# Binder changes against a Halobacillus DUF664 domain-containing protein

## Target, site and starting design

The target is a DUF664 domain-containing protein from Halobacillus; the sequence used here may be only one domain of it. The binder is a 71-residue minibinder. All structures and binding outcomes below are computed predictions, not laboratory measurements.

Target sequence: MALIFYEVESEKAFTSKIGELVWMMNHVRSVTVEEVRYLTVEALDQREDGGNSIGALLLHTAAIEYVHQVISFEHRDLNEKEAEQWGAALTLGEDAAEAIHSRPASFYIKQLEDVRSGTLERLKEKGDEWLFEQRTWPNGLVHNPYYLWFHVMEDEINHRGQIRALVRKSKSMN

Starting binder sequence: MSEAERFFSDGGNTLYFLIMLASFPDNEYGLDDRDKQKLINLYRKNPPKTPEEVFDLVDDFVDKFLEEVRR

The target site is mostly helical, with loops and one strand residue, Trp137, contributing. Leu78, Leu90, Ile71, Trp137 and Tyr147 offer greasy or aromatic surface. Asp95, Glu154 and Asp155 bring negative charge, while His75, His151 and Asn158 add polar groups.

In the starting model, the binder's helix 2 supplies much of the interface. Tyr16 lies against target residues Leu78, Ala83, Gly87 and Leu90, Met20 reaches His68, Ile71 and Trp137, and Phe24 meets Tyr147 and His151. Helix 1 places Phe7 near Ile71, Arg76 and Asp77. Helix 3 contributes Asp33, Ile40 and Arg44, the last in a salt bridge with target Asp95. In helix 4, Phe55 covers Trp137, Pro138 and Asn139. This design is the first reference.

## Phe55 to Leu

Changing Phe55 to Leu in binder helix 4 gives a variant that is inferior by the score, so the reference stays. In the reference, the Phe55 ring rests against target residues Trp137, Pro138 and Asn139. The model does not place the Leu variant reliably, so its new contacts cannot be read. Leu is smaller than Phe, and in this version of the binder it may cover that patch less well.

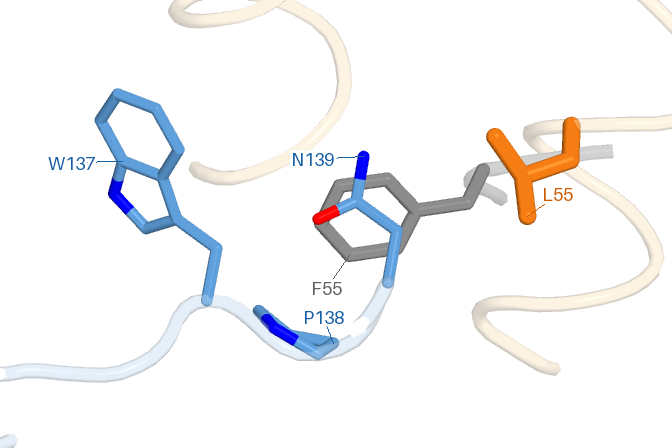
Phe55 (gray) and its replacement Leu (orange) near target residues Trp137, Pro138 and Asn139 (blue). The close-ups each come from a single predicted structure, whose polar contacts are dashed; the text goes by what most predictions agree on, which may be fewer bonds.

## Ile40 to Asn

The variant with Ile40 changed to Asn, in binder helix 3, is predicted to bind worse than the starting design and is not kept. Ile40 makes a hydrophobic contact with target Thr91. No dependable placement emerges for Asn40, which leaves its own contacts unknown. A likely reason for the drop is that Asn puts a polar amide where a greasy side chain had been.

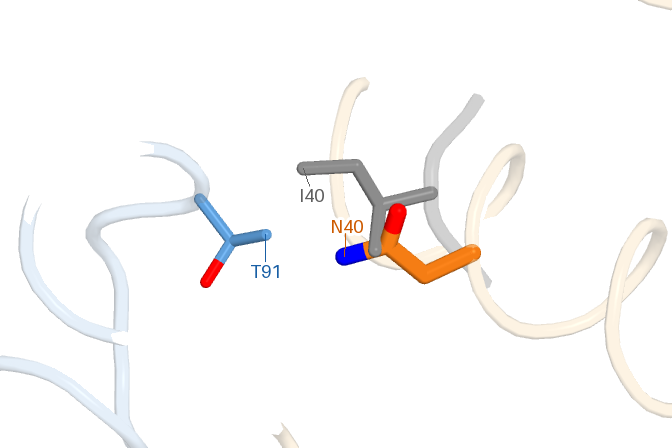
The change of Ile40 to Asn, with target residue Thr91.

## Asp33 to Ser with Phe55 to Thr

This variant combines Asp33 to Ser in helix 3 with Phe55 to Thr in helix 4, and the calculation disfavors the pair. The starting design remains the reference. Asp33 hydrogen-bonds to target residues Asn52 and Gln162, while Phe55 covers Trp137, Pro138 and Asn139. Both replacements are smaller, and Ser also removes a negative charge, so lost contact at either place could be responsible. The modelled position of the variant is too uncertain to show which, and the two changes cannot be separated.

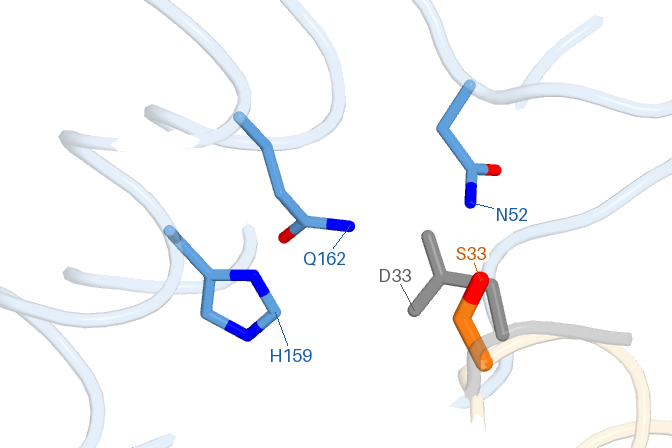
Asp33 to Ser, with the variant laid onto the earlier design's pose, near target residues Asn52, His159 and Gln162.

## Asn27 to Thr

With Asn27 in binder helix 2 changed to Thr, the variant is superior by the score and becomes the new reference. Asn27 had both a hydrogen bond and close contact with target Glu154. Thr27 gives up the hydrogen bond but touches His151, Glu154 and Asn158. Elsewhere, Met20 gains contact with target Val67, and the Gln37 side chain hydrogen-bonds to the backbone of Thr91. Thr carries a methyl group as well as a hydroxyl, which probably suits this mixed surface better than a purely polar amide.

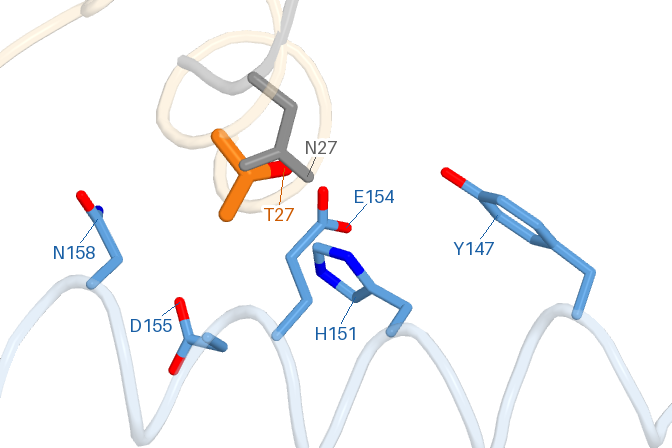
Asn27 to Thr among target residues Tyr147, His151, Glu154, Asp155 and Asn158.

## Phe55 to Gln

Replacing Phe55 with Gln on this reference is predicted to weaken binding, and the change is dropped. The Phe ring still sits against target Trp137, Pro138 and Asn139 before the change. Afterwards the model offers no trustworthy arrangement, so the fate of those contacts is unclear. Trading an aromatic ring for a polar amide beside Trp137 may cost the binder here, although the contacts cannot confirm it.

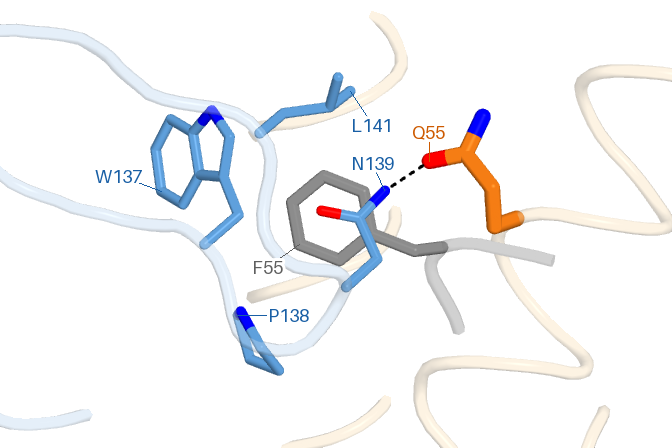
Phe55 to Gln, with target residues Trp137, Pro138, Asn139 and Leu141.

## Phe7 to Thr

For Phe7 to Thr, in binder helix 1, predicted affinity is about level with that of the reference, which is retained. Phe7 lies on target residues Ile71, His75 and Arg76, and its backbone hydrogen-bonds to the backbone of Asp77. The much smaller Thr7 makes only slight contact with His75 and Arg135. Because so much contact goes without a clear penalty, the Phe7 side chain probably contributes little to the predicted binding.

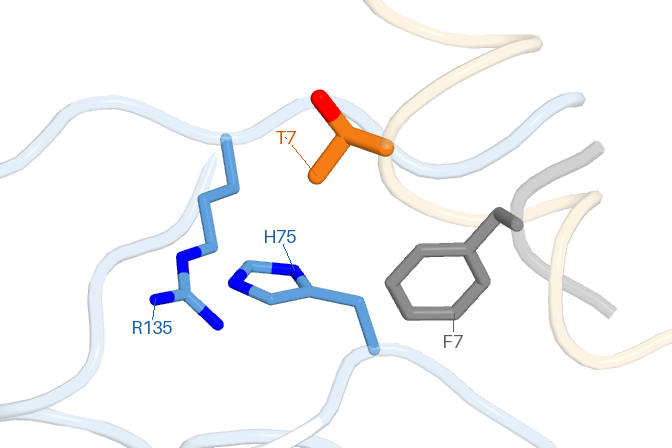
Phe7 to Thr near target residues His75 and Arg135, with the old binder laid onto the new pose.

## Arg34 to Phe

Arg34 to Phe, in helix 3, yields a variant that ranks below the reference and is predicted to bind worse. It is not carried forward. Arg34 has only a marginal contact with target Gly50, and Phe34 finds no stable partner at all. The whole binder also shifts: Ala4 leaves Pro138, and Phe7 loses both Arg76 and its backbone hydrogen bond with Asp77. A bulky hydrophobic ring without a partner is a plausible cause of the decline.

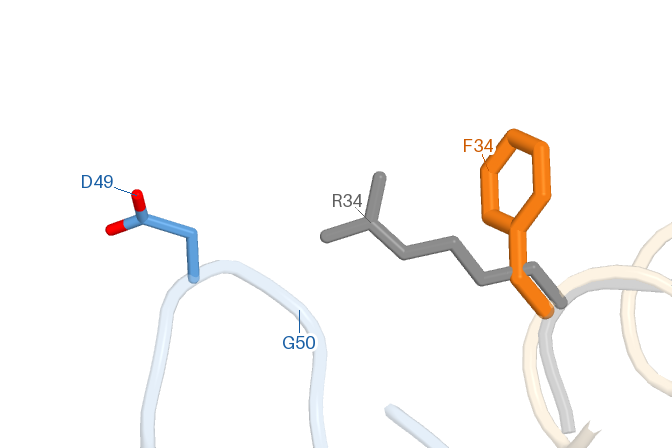
Arg34 to Phe beside target residues Asp49 and Gly50.

## Tyr16 to Gly with Asp26 to Gln

Tyr16 to Gly and Asp26 to Gln, both in helix 2, are tested together, and the combined variant is favored by the calculation. It replaces the reference. Tyr16 had covered target residues Leu78, Ala83, Gly87 and Leu90; Gly16 instead makes a backbone hydrogen bond to Asp77. Asp26 had hydrogen-bonded to Asn158 while lying close to the like-charged Asp155, whereas Gln26 has only light contact with Asp155, Asn158 and His159.

Around them, Leu15 gains Leu90, Phe17 gains a backbone hydrogen bond to Asp77, and Ser23 meets His151. In exchange, Ile19 loses Thr91, Met20 loses Val67 and Thr27 loses Asn158. Relief of the repulsion between Asp26 and Asp155 may help, but no variant separates the two changes, so neither can claim the gain.

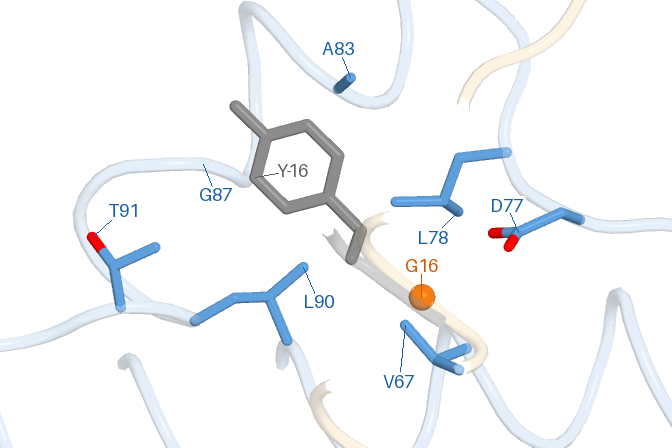
Tyr16 to Gly, with target residues Val67, Asp77, Leu78, Ala83, Gly87, Leu90 and Thr91.

## Glu52 to Gln

Glu52 to Gln, in helix 4, scores much as the reference does, so the reference is unchanged. Both side chains rest on target Pro138. The variant adds a hydrogen bond from the Glu3 side chain to the backbone of Thr136, and a contact between Phe8 and Asp77, without a clear benefit. Glu and Gln are similar in size, and Pro138 has no charge to answer, which probably explains why the swap matters so little.

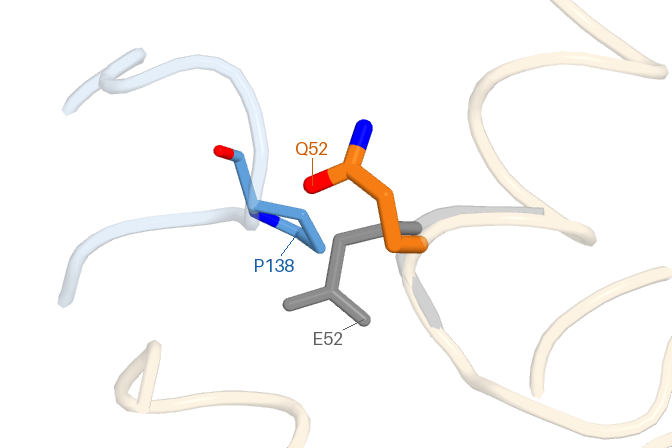
Glu52 to Gln against target residue Pro138.

## Phe7 to Leu

Changing Phe7 to Leu leaves predicted affinity essentially where it was, and the reference holds. In the current reference, Phe7 touches target residues Arg76 and Asp77. Leu7 touches His75 and Arg76 instead, and neighboring Phe8 picks up Asp77. As with Thr at this position, the aromatic ring appears dispensable to the prediction.

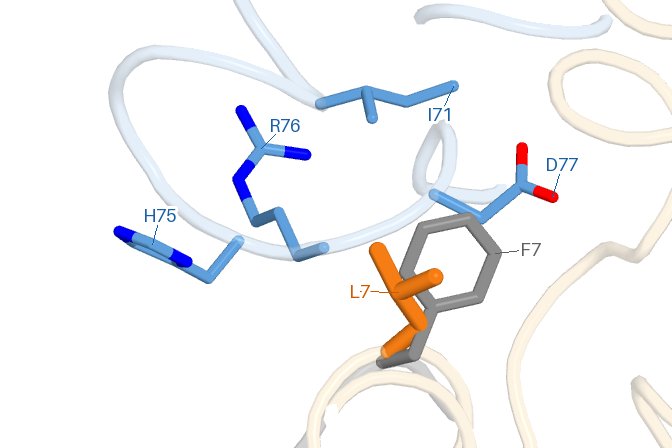
Phe7 to Leu near target residues Ile71, His75, Arg76 and Asp77.

## Phe7 to Met

Phe7 to Met is neither clearly favored nor disfavored by the calculation, and it is not adopted. Met7 meets target His75 in place of Arg76 and Asp77, while the backbone of Ser23 gains a hydrogen bond to His151. Again the side chain changes partners with little effect, which fits a position at the margin of the interface.

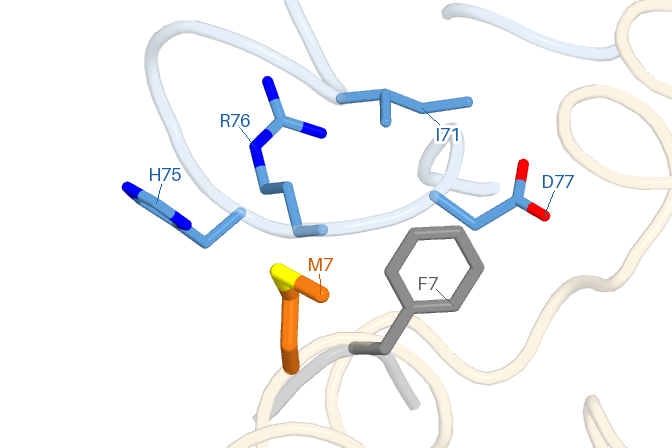
Phe7 to Met, with target residues Ile71, His75, Arg76 and Asp77.

## Arg44 to Lys

In helix 3, Arg44 to Lys is predicted to bind about as well as the reference, which stays in place. Arg44 hydrogen-bonds to target Thr91 and forms a salt bridge with Asp95. Lys44 keeps the salt bridge and touches Thr91 without the hydrogen bond. The retained positive charge opposite Asp95 likely accounts for the similar result.

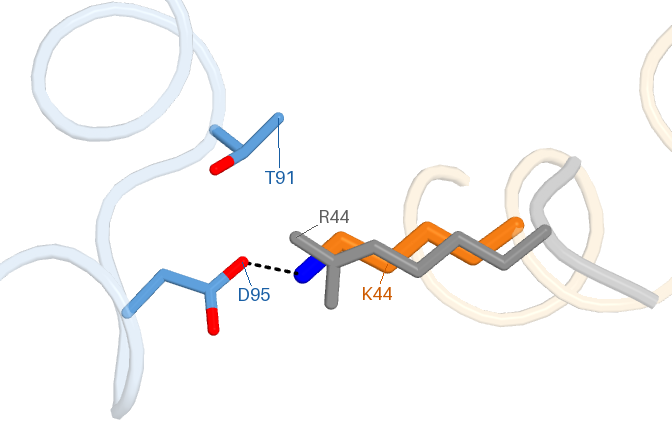
Arg44 to Lys facing target residues Thr91 and Asp95.

## Phe24 to Ile

Phe24 to Ile, in helix 2, is predicted to strengthen binding, and this variant becomes the reference. Both side chains contact target residues Trp137, Tyr147 and His151. The backbone of Ser23 gains a hydrogen bond to His151, while Phe17 loses its contact with Pro138. Ile is smaller than Phe but still hydrophobic, so it may fit more easily among these rings; the contacts themselves barely distinguish the two.

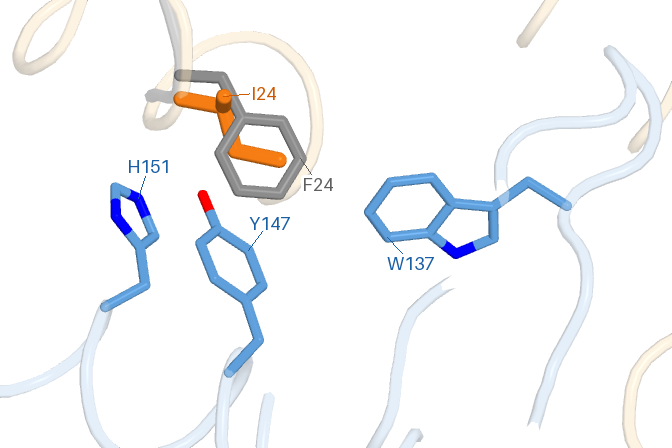
Phe24 to Ile among target residues Trp137, Tyr147 and His151.

## Asp10 to Met

The variant with Asp10 in helix 1 changed to Met is on a par with the reference by the score and is set aside. Asp10 lies against target Arg76, whereas Met10 only grazes it, and Arg6 loses its contact with His75. Asp has the charge to complement Arg76, yet losing it makes no clear difference, so this contact is probably a minor one.

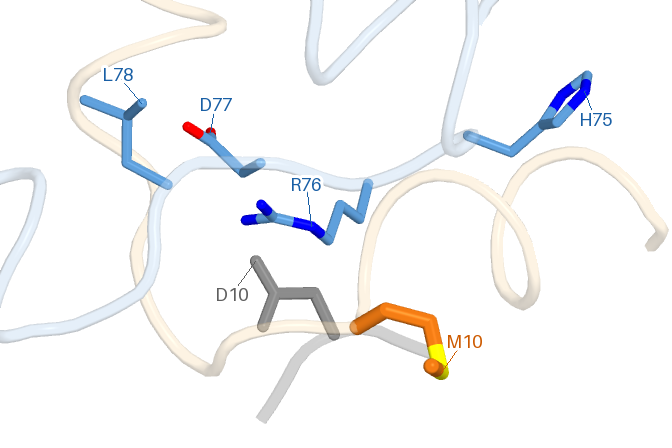
Asp10 to Met near target residues His75, Arg76, Asp77 and Leu78.

## Phe55 to Gln, repeated on the current reference

The change of Phe55 to Gln returns, now in a binder that also carries Gly16, Gln26 and Ile24, and this time predicted affinity rises. The variant becomes the reference. Gln55 keeps contact with target Pro138 and Asn139 but gives up Trp137, while Phe17 regains Pro138. A polar amide may suit Asn139, yet that alone cannot explain why the same change fails earlier. The surrounding changes seem to matter, though which of them does is unresolved.

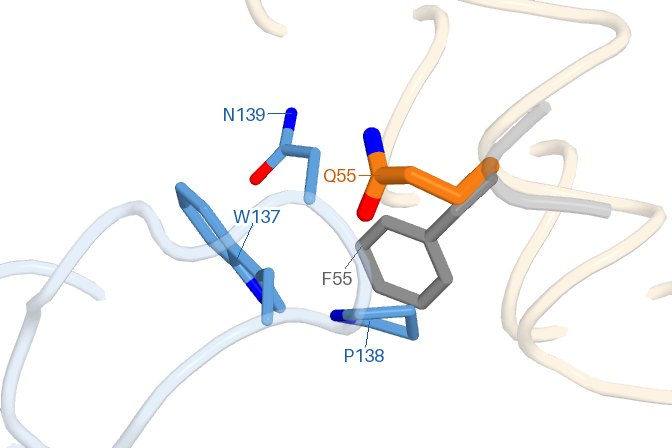
Phe55 to Gln, with target residues Trp137, Pro138 and Asn139.

## Final design

The last reference is the best design overall, and it is predicted to bind far better than the starting one. It carries Tyr16 to Gly, Phe24 to Ile, Asp26 to Gln, Asn27 to Thr and Phe55 to Gln.

Final binder sequence: MSEAERFFSDGGNTLGFLIMLASIPQTEYGLDDRDKQKLINLYRKNPPKTPEEVQDLVDDFVDKFLEEVRR

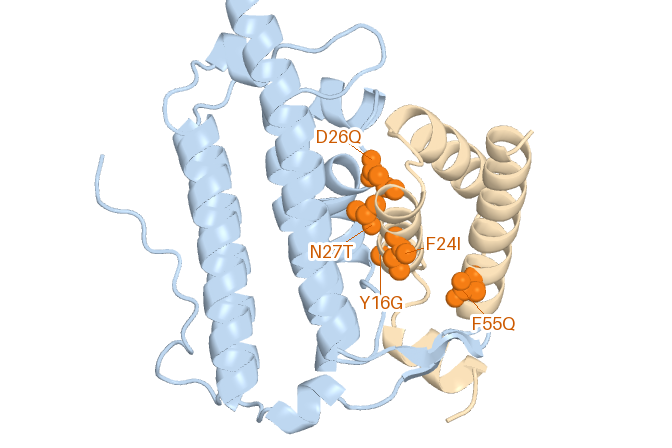
The whole final complex, with the target in pale blue, the binder in pale orange and the side chains that differ from the start as orange spheres.

## What this target wants from a binder

The predictions favor a binder that lays helix 2 across the target's hydrophobic and aromatic surface. In the final model, Leu15 and Ile19 meet Leu90, Met20 reaches His68, Ile71 and Trp137, and Phe17 covers Trp137 and Pro138. These four positions are untested, so keeping them hydrophobic is a reading of the model. At position 24, beside Trp137, Tyr147 and His151, Ile is preferred to Phe. At position 27, near His151, Glu154 and Asn158, Thr is preferred to Asn.

Gly16 and Gln26 are favored only as a pair. Avoiding extra negative charge near Asp155 is sensible chemistry, but its separate value is unproven.

On helix 3, position 40 should stay hydrophobic against Thr91, since Asn is disfavored. Position 44 needs a positive charge for Asp95, and Arg and Lys serve about equally. Asp33 is worth keeping for its hydrogen bonds to Asn52 and Gln162, although its replacement was tried only alongside a change at Phe55. A large hydrophobic side chain at position 34 is best avoided.

Helix 4 borders Pro138 and Asn139. Position 52 accepts Glu or Gln. Position 55 depends on its surroundings: Phe is preferred to Leu or Gln in the earlier binders, while Gln is preferred in the last one, so it merits retesting whenever its neighbors change.

Helix 1 appears more forgiving. Position 7 tolerates Thr, Leu or Met, and position 10 tolerates Met, without a clear change in the prediction. Effort is better spent on helix 2 and on the charged and polar contacts of helix 3.